# Reading a Nanobody Interface on a Colicin D Immunity Protein Domain

Target, a colicin D immunity protein domain-containing protein from an unclassified Chloroflexota bacterium: MRPDDPRFATFPRETGPAQLRWFILQTAKGVLSIQEFLADFRSLHEAIERAGAPEYASPQEAKAIWDVLWAVEFCSPDISKEENPEDWYIPEEVLTIVRRSAEKLER

Starting binder, a nanobody: QVQLVESGGGLVQAGGSLRLSCVVSGSTLSTSHVGWYRQAPGKQRELVAAIASVGKLRYVDSVKGRFTISKDNAKKTVYLQMNSLKPEDTADYFCNLYDVDSDDVNVWGQGTQVTVSS

Folding the sequences together gives this model.
């Protein structure tokens, strides 16, 4: 979290799925870069899981968020260092999935 | 409705090999991400290896070069071939299936224990 960054003025303060939703929506809008998203999203999810079972607002929200979580798990920050580059998403592919999930979240 | 059954765990000496199987019923592999996770006593469950629905692969650094994930869509089975096993690989191993085309398929198996003795 970046408390002095005005982009984070609306970041939800309570630990939970709303924080993951916020990251997805702000990244889909281009407010956060895909690099900033990839740097923080997995660790945020891990923190929410450590706090207990997350309460998603709906099955549709849960699915939209988990589509992104899996894309992040298959993403390499530097695909040139990977033995099998075809086995990984690049950040641009993850951003496409983030945008698709953001559309589902806003319905 | 959807069920996952892991098998193939057991006791093995360091340097040995095991092949884990995850048999899927009630869903298809072609639209699913499948991951192998492990949980050692007192620790959080962690990803070990995953295969995306489109065939992309993911391994954590500690198992790269030693473990191989694969699938057989006809047998509805996902495998984890574990070679050069180390005592630190000792854990309960779980498979997870996430169907990208279904709103309600995010399923865990019951797990299979792997114990690596020195």
């Amino acid at each position: 979290m970046r408390p002095d960054d005005p982009r984070f003025a609306t970041f939800p303060r309570e630990t939970g799925p709303a924080q993951l939703r916020w990251f997805i929506l702000q990244t889909a809008k281009g407010v956060l870069s895909i690099q900033e998203f990839l740097a923080d999203f997995r660790s945020l999810h891990e923190a929410i899981e450590r706090a207990g079972a997350p309460e998603y607002a709906s099955p549709q929200e849960a699915k939209a968020i988990w589509d992104v979580l899996w894309a992040v798990e298959f993403c390499s920050p530097d695909i040139s260092k990977e033995e099998n580059p075809e086995d990984w998403y690049i950040p641009e592919e993850v951003l496409t999935i983030v945008r698709r999930s953001a559309e589902k979240l806003e319905r | 409705q959807v069920q996952l059954v892991e098998s193939g765990g057991g006791l093995v000496q360091a340097g040995g090999s095991l092949r884990l199987s995850c048999v899927v019923s009630g869903s298809t592999l072609s639209t699913s991400h499948v991951g192998w996770y492990r949980q050692a006593p007192g620790k959080q469950r962690e990803l070990v290896a995953a295969i995306a629905s489109v065939g992309k692969l993911r391994y954590v650094d500690s198992v790269k070069g030693r473990f191989t994930i694969s699938k057989d869509n006809a047998k509805k089975t996902v495998y984890l071939q574990m070679n050069s096993l180390k005592p630190e690989d000792t854990a309960d191993y779980f498979c997870n299936l996430y169907d990208v085309d279904s709103d309600d398929v995010n399923v865990w198996g019951q797990g299979t224990q792997v114990t690596v003795s020195s």

Residues are numbered sequentially along each chain as shown. The site on the target is a mostly helical surface rich in aromatic rings: Trp66, Trp70 and Phe74 lie on helices, while Trp88 and Tyr89 sit in a loop. Charged groups surround them, with Lys63 at one end and Asp67, Glu73, Glu82, Glu86 and Asp87 spread across the rest. The starting nanobody meets this surface with all three of its variable loops (CDRs). In CDR1, His33 packs against Trp70. In CDR2, Arg58 pairs with Glu73, and Lys56 reaches the stretch from Glu86 to Tyr89. In CDR3, Tyr98 settles among Lys63, Trp66, Asp67 and Trp70.

Both the structures and the verdicts here are computed, not measured: "better" and "worse" refer to predicted interfaces, and no binding has been tested. Each mutant is compared with the reference, the best design up to that point.

## 1. Proline in place of Leu57

The first mutant puts proline in place of Leu57, in CDR2. Its predicted affinity is lower, and the reference keeps leucine. Leu57 makes only light contact with the target's Phe74, Asp87 and Trp88, so little side-chain packing is at stake. The model does not place Pro57 reliably, leaving its new contacts unknown. Proline stiffens the backbone, which may disturb a loop whose neighbors do much of the work.

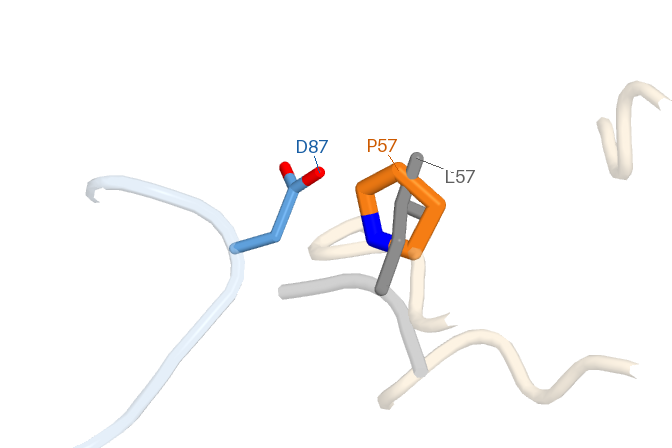
Proline in place of Leu57, near the target's Asp87, with the old side chain gray, the new one orange and target residues blue. Dashes in these pictures mark polar contacts in a single prediction; the discussion ignores those that don't recur across predictions.

## 2. Tyrosine in place of Ala52, tryptophan in place of Asp99

This mutant carries two changes, tyrosine in place of Ala52 in CDR2 and tryptophan in place of Asp99 in CDR3. It underperforms the reference in silico and is set aside. Ala52 packs on the target's Phe74, and Asp99 lightly touches Lys63. Neither new side chain has a dependable modelled position. Both are far bulkier than what they replace, so crowding is a plausible cause, though the pair cannot say which change matters more.

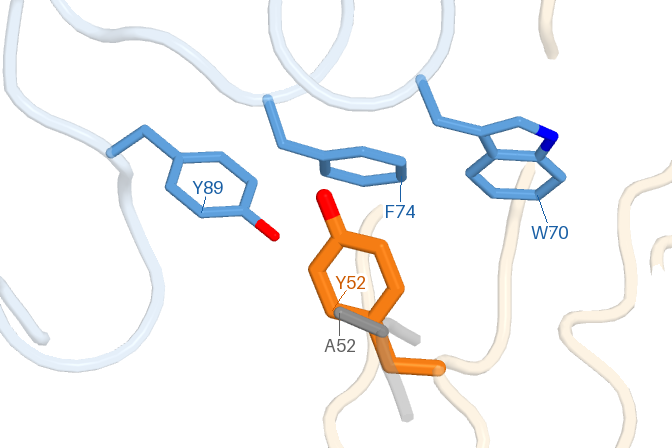
Tyrosine in place of Ala52, with the target's Trp70, Phe74 and Tyr89.

## 3. Glutamate in place of Gly35, glycine in place of Asp101

Here glutamate stands in place of Gly35 in CDR1, and glycine in place of Asp101 in CDR3. Predicted affinity is again lower, so the reference is unchanged. Gly35 grazes the target's Trp70, and Asp101 grazes Lys63; the new contacts cannot be read with confidence. One change adds a charge beside an aromatic ring and the other removes a negative charge near a lysine. Either could hurt, and the two effects are not separated.

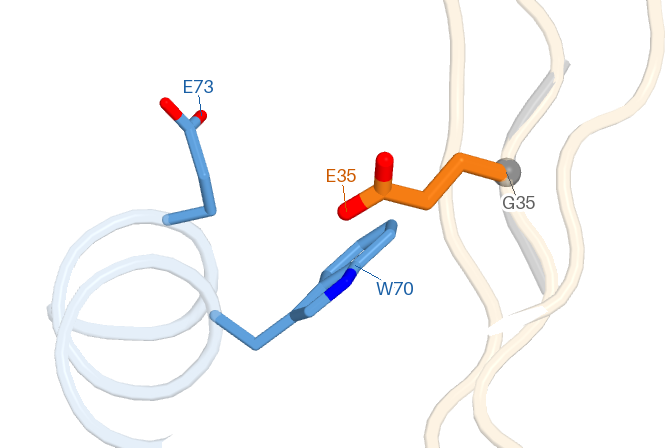
Glutamate in place of Gly35, laid onto the earlier design's pose, with the target's Trp70 and Glu73.

## 4. Serine in place of Val34

The single change is serine in place of Val34, in CDR1. This mutant outperforms the reference in silico and becomes the new one. The contact at position 34 hardly explains it, since valine and serine both touch the target's Trp70 only lightly. The modelled differences lie in CDR3: Tyr98 now also packs on Lys63, Asp104 gains a backbone hydrogen bond to Lys63, and Val105 packs on Ala62, while Val100 gives up its own backbone bond to Lys63. How a serine in CDR1 would bring this about is not evident.

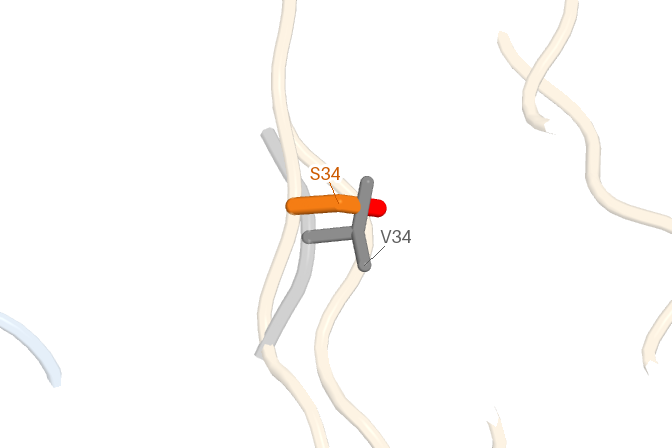
Serine in place of Val34, with no target residue close enough to be drawn.

## 5. Threonine in place of Val100, glutamate in place of Asp101

Two adjacent CDR3 residues change together, with threonine in place of Val100 and glutamate in place of Asp101. Predicted affinity is higher, and both changes are carried forward. Both are mild: threonine is close to valine in size but more polar, and glutamate keeps aspartate's negative charge. Residue 100 brushes the target's Lys63 before and after, and residue 101 has no lasting contact in either design. The contacts therefore do not account for the gain, nor show which change earns it.

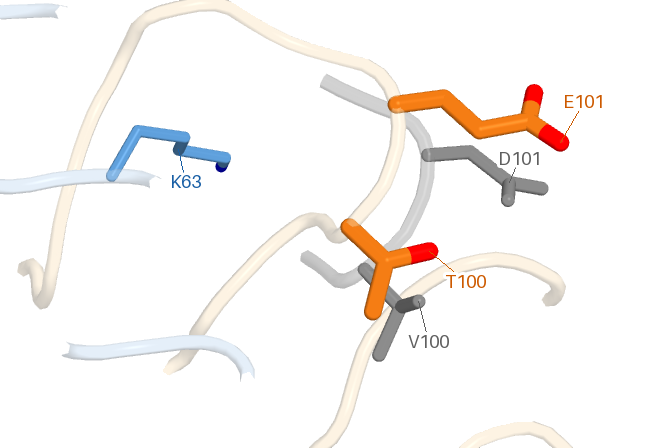
Threonine in place of Val100 and glutamate in place of Asp101, with the target's Lys63.

## 6. Threonine in place of Arg58, tryptophan in place of Tyr98

This mutant has threonine in place of Arg58 in CDR2 and tryptophan in place of Tyr98 in CDR3. It falls far below the reference in predicted affinity and is dropped. Arg58 forms a salt bridge with the target's Glu73, hydrogen-bonds to that residue's backbone, and packs on Phe74 and Trp88, despite having the like-charged Arg42 nearby. Tyr98 packs among Lys63, Trp66, Asp67 and Trp70 and hydrogen-bonds to Asp67 and to the backbone of Lys63 and Asp67. The replacements' positions are uncertain, but uncharged threonine cannot form the salt bridge, which probably contributes. The share due to Trp98 stays unknown.

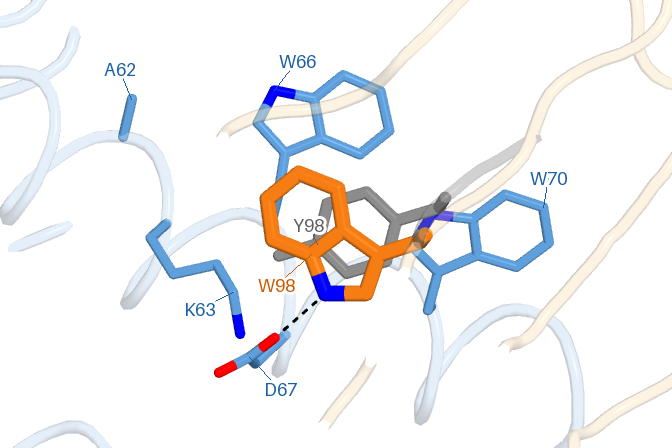
Tryptophan in place of Tyr98, with the target's Ala62, Lys63, Trp66, Asp67 and Trp70.

## 7. Asparagine in place of Ala52

Position 52 in CDR2 returns, this time alone, with asparagine in place of Ala52. The mutant far outperforms the reference in silico and takes its place. Asn52 still packs on the target's Phe74, as alanine does, and adds a hydrogen bond to Tyr89. Nearby, Leu57 now makes a backbone hydrogen bond to Asp87 in place of a backbone-to-backbone one. There are losses too: His33 no longer packs on Phe74, and Lys64 gives up its salt bridge with Glu82. A likely reason for the net gain is that asparagine adds polarity with little bulk.

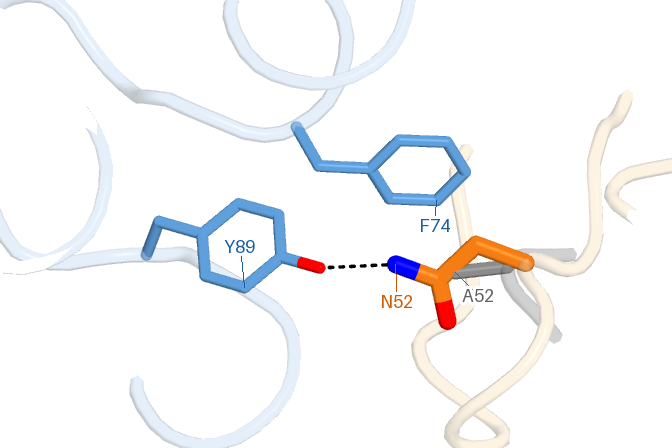
Asparagine in place of Ala52, with the target's Phe74 and Tyr89.

## 8. Phenylalanine in place of Leu57, proline in place of Tyr98

The changes are phenylalanine in place of Leu57 in CDR2 and proline in place of Tyr98 in CDR3. Predicted affinity is much lower, and the reference stands. Leu57 packs on the target's Asp87 and bonds to it through its backbone; Tyr98 holds its place among Lys63, Trp66, Asp67 and Trp70. Neither new residue is placed with confidence. Proline has neither an aromatic ring nor a hydroxyl, so it cannot replace what tyrosine offers, a probable part of the loss. The effect of Phe57 cannot be isolated.

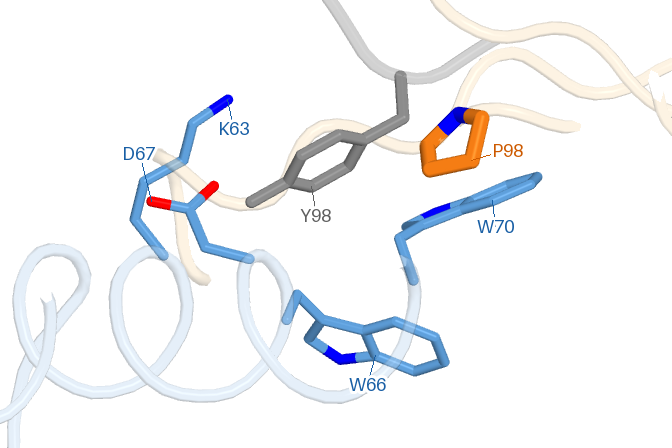
Proline in place of Tyr98, laid onto the earlier design's pose, with the target's Lys63, Trp66, Asp67 and Trp70.

## 9. Tyrosine in place of Arg58

Now Arg58 in CDR2 is tested by itself, with tyrosine in its place. The mutant falls far short of the reference in silico. Tyr58 keeps the packing on the target's Phe74 and Trp88 but loses both the salt bridge with Glu73 and the hydrogen bond to its backbone. His33 regains contact with Phe74, while Asn96 stops packing on Trp70 and Leu57 trades its backbone bond to Asp87 for a backbone-to-backbone one. The inference is that packing alone is not enough here, and that the positive charge facing Glu73 matters.

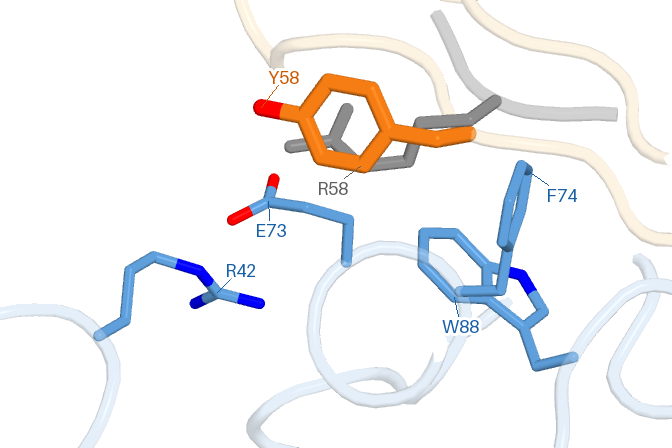
Tyrosine in place of Arg58, with the target's Arg42, Glu73, Phe74 and Trp88.

## 10. Leucine in place of Tyr98, glutamate in place of Asp104

Two CDR3 changes come together, leucine in place of Tyr98 and glutamate in place of Asp104. Predicted affinity drops sharply, and neither is kept. Leu98 still packs on the target's Trp66 and Trp70 but makes none of tyrosine's hydrogen bonds to Lys63 and Asp67. At position 104, a backbone hydrogen bond to Lys63 fades to a light touch. Asn96 and Val105 also lose packing, on Trp70 and Lys63 respectively, while Ala50 gains some on Trp70. Leucine's lack of a polar group is a reasonable suspect, but the glutamate may share the blame.

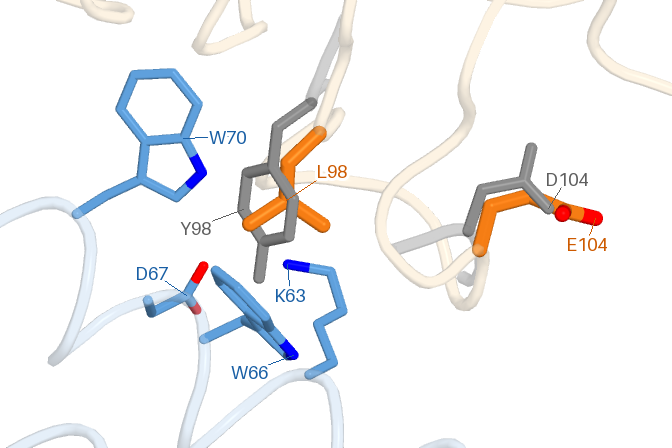
Leucine in place of Tyr98 and glutamate in place of Asp104, with the target's Lys63, Trp66, Asp67 and Trp70.

## 11. Glycine in place of Asn52

With glycine in place of Asn52, the CDR2 position is stripped of its side chain. The mutant does far worse than the reference in silico. The hydrogen bond to the target's Tyr89 disappears, and the packing on Phe74 shrinks to a graze. Some contacts appear elsewhere, including His33 on Phe74 and a hydrogen bond from Lys56 to the backbone of Trp88, yet they do not make up the difference. Glycine simply has no side chain with which to do asparagine's work, the most likely reason for the drop.

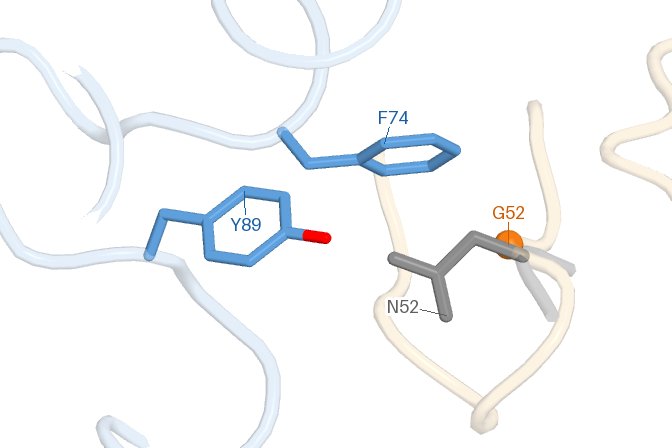
Glycine in place of Asn52, with the target's Phe74 and Tyr89.

## 12. Tryptophan in place of Ile51, tyrosine in place of Asp99

This mutant combines tryptophan in place of Ile51 in CDR2 with tyrosine in place of Asp99 in CDR3. It ranks far below the reference in predicted affinity. Ile51 only skims the target's Phe74, whereas Asp99 makes a backbone hydrogen bond to Lys63. Both new side chains are modelled without a trustworthy position. Each is a large ring replacing something smaller, so poor fit is possible at either site, and this mutant alone cannot tell them apart.

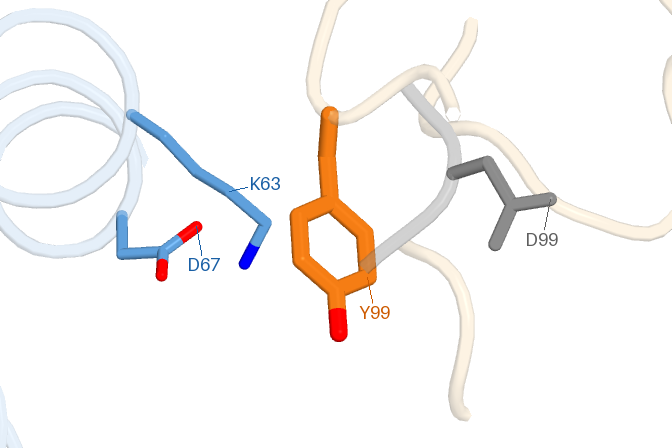
Tyrosine in place of Asp99, with the target's Lys63 and Asp67.

## 13. Tyrosine in place of Asp99

The same tyrosine in place of Asp99 is now tried without the change at Ile51. Predicted affinity is still far lower, so this change is enough by itself to cause a large loss; what tryptophan does at position 51 remains open. Tyr99 has no reliable modelled contacts. The hydrogen bond from residue 99 to the target's Lys63 comes from the backbone, so the side chain does not supply it directly. Still, tyrosine removes a negative charge near a lysine and adds bulk, and either may be responsible.

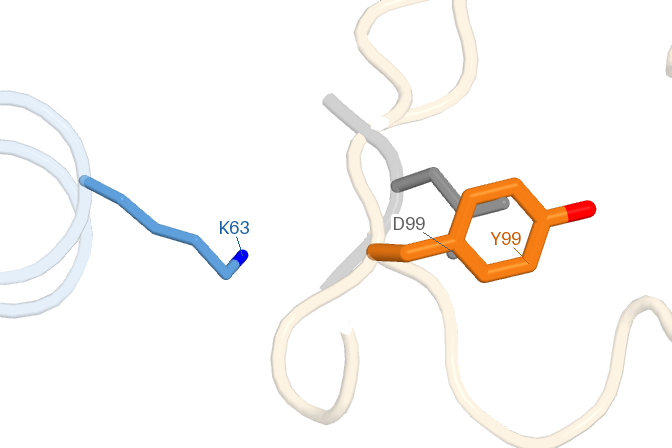
Tyrosine in place of Asp99 as a single change, with the target's Lys63.

## 14. Arginine in place of Asn52

Position 52 in CDR2 is probed once more, with arginine in place of Asn52. The mutant greatly underperforms the reference in silico, and asparagine stays. Arg52 can form hydrogen bonds in principle, but its position is too uncertain to say whether it reaches the target's Tyr89 or Phe74. Arginine is much longer than asparagine, so size is the simplest explanation: polarity alone does not seem to suffice in this spot.

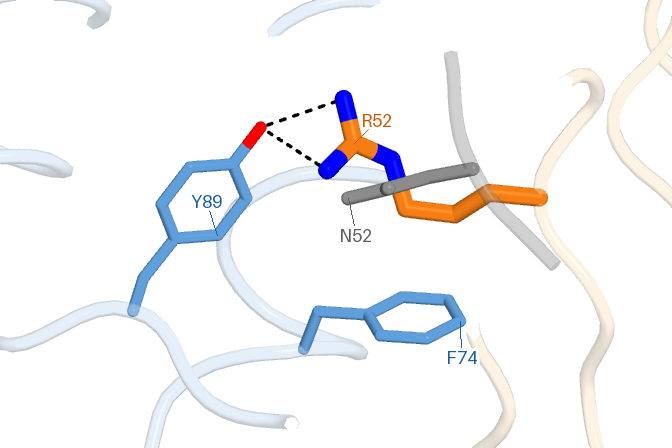
Arginine in place of Asn52, with the target's Phe74 and Tyr89.

## 15. Phenylalanine in place of Val54

The change is phenylalanine in place of Val54, also in CDR2. Predicted affinity is far lower, and valine is retained. Both side chains touch the target's Tyr89 only lightly, so the larger ring gains no real packing there. The modelled losses are elsewhere: Leu57 no longer makes its backbone hydrogen bond to Asp87, and Asn96 no longer packs on Trp70. The added bulk may shift the loop, although the contacts do not prove it.

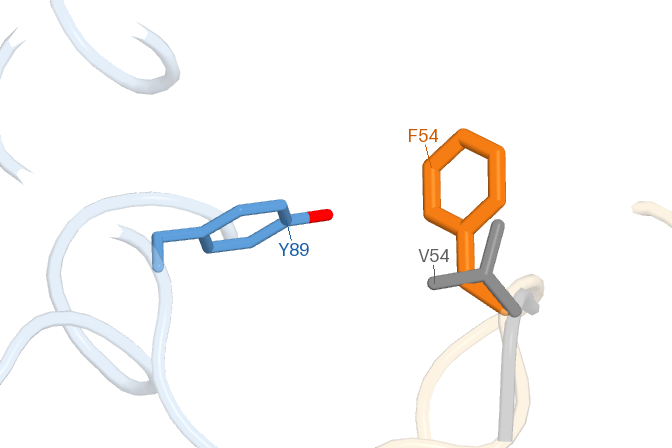
Phenylalanine in place of Val54, with the target's Tyr89.

## 16. Asparagine in place of His33

The last mutant has asparagine in place of His33, in CDR1. It scores below the reference in predicted affinity, a plain loss rather than a drastic one. Asn33 still packs on the target's Trp70, but Leu57 loses its backbone hydrogen bond to Asp87 and Val105 its packing on Lys63. Asparagine also lacks histidine's aromatic ring, which probably makes it a weaker partner for tryptophan.

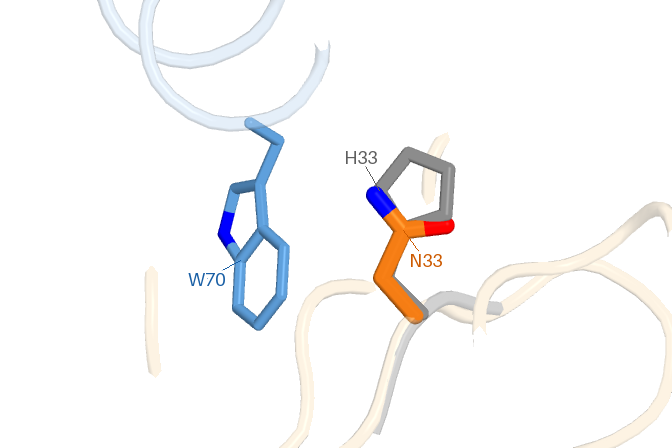
Asparagine in place of His33, with the target's Trp70.

## The final design

The best design is therefore the reference that entered the last comparison. It differs from the starting nanobody by Ser34, Asn52, Thr100 and Glu101, and its predicted affinity is far higher.

Final binder: QVQLVESGGGLVQAGGSLRLSCVVSGSTLSTSHSGWYRQAPGKQRELVAAINSVGKLRYVDSVKGRFTISKDNAKKTVYLQMNSLKPEDTADYFCNLYDTESDDVNVWGQGTQVTVSS

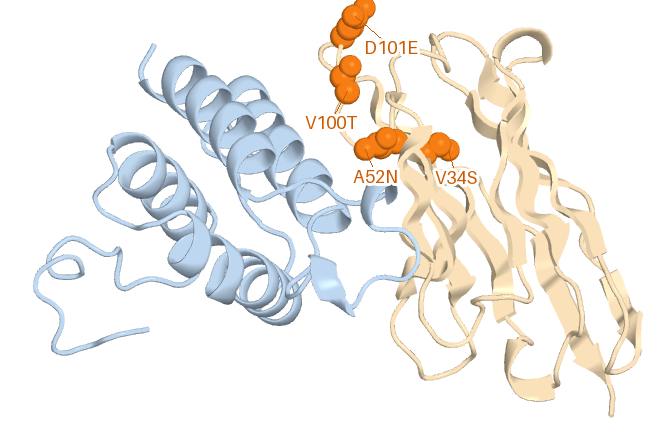
The whole final complex, with the target pale blue, the binder pale orange and the side chains that differ from the start shown as orange spheres.

## What this target wants from a binder

The predictions favor a binder that combines aromatic packing with well-placed polar and charged groups. Position 58 calls for arginine: its charge answers the target's Glu73 while its length packs on Phe74 and Trp88, and tyrosine, which keeps only the packing, fares far worse. Position 52 calls for a compact polar side chain. Asparagine reaches Tyr89 and covers Phe74, whereas alanine and glycine offer too little and arginine is probably too large.

In CDR3, Tyr98 appears to be central, joining ring packing on Trp66 and Trp70 to hydrogen bonds around Lys63 and Asp67. Tryptophan, proline and leucine all coincide with large predicted losses there, but each arrived with a second change, so the case is strong rather than settled. Asp99 should stay, since tyrosine alone is costly. Around it, several backbone hydrogen bonds converge on Lys63, a reason to treat the loop's shape with care.

At position 33, histidine is preferred over asparagine beside Trp70. Serine at 34 helps for reasons the contacts leave unclear, as does the pairing of Thr100 with Glu101. In CDR2, it is best to avoid proline at 57 and phenylalanine at 54. The broader lesson is that extra bulk is a poor bet on this surface, even among so many aromatic residues: the predictions reward side chains that fit closely and also satisfy a polar or charged partner.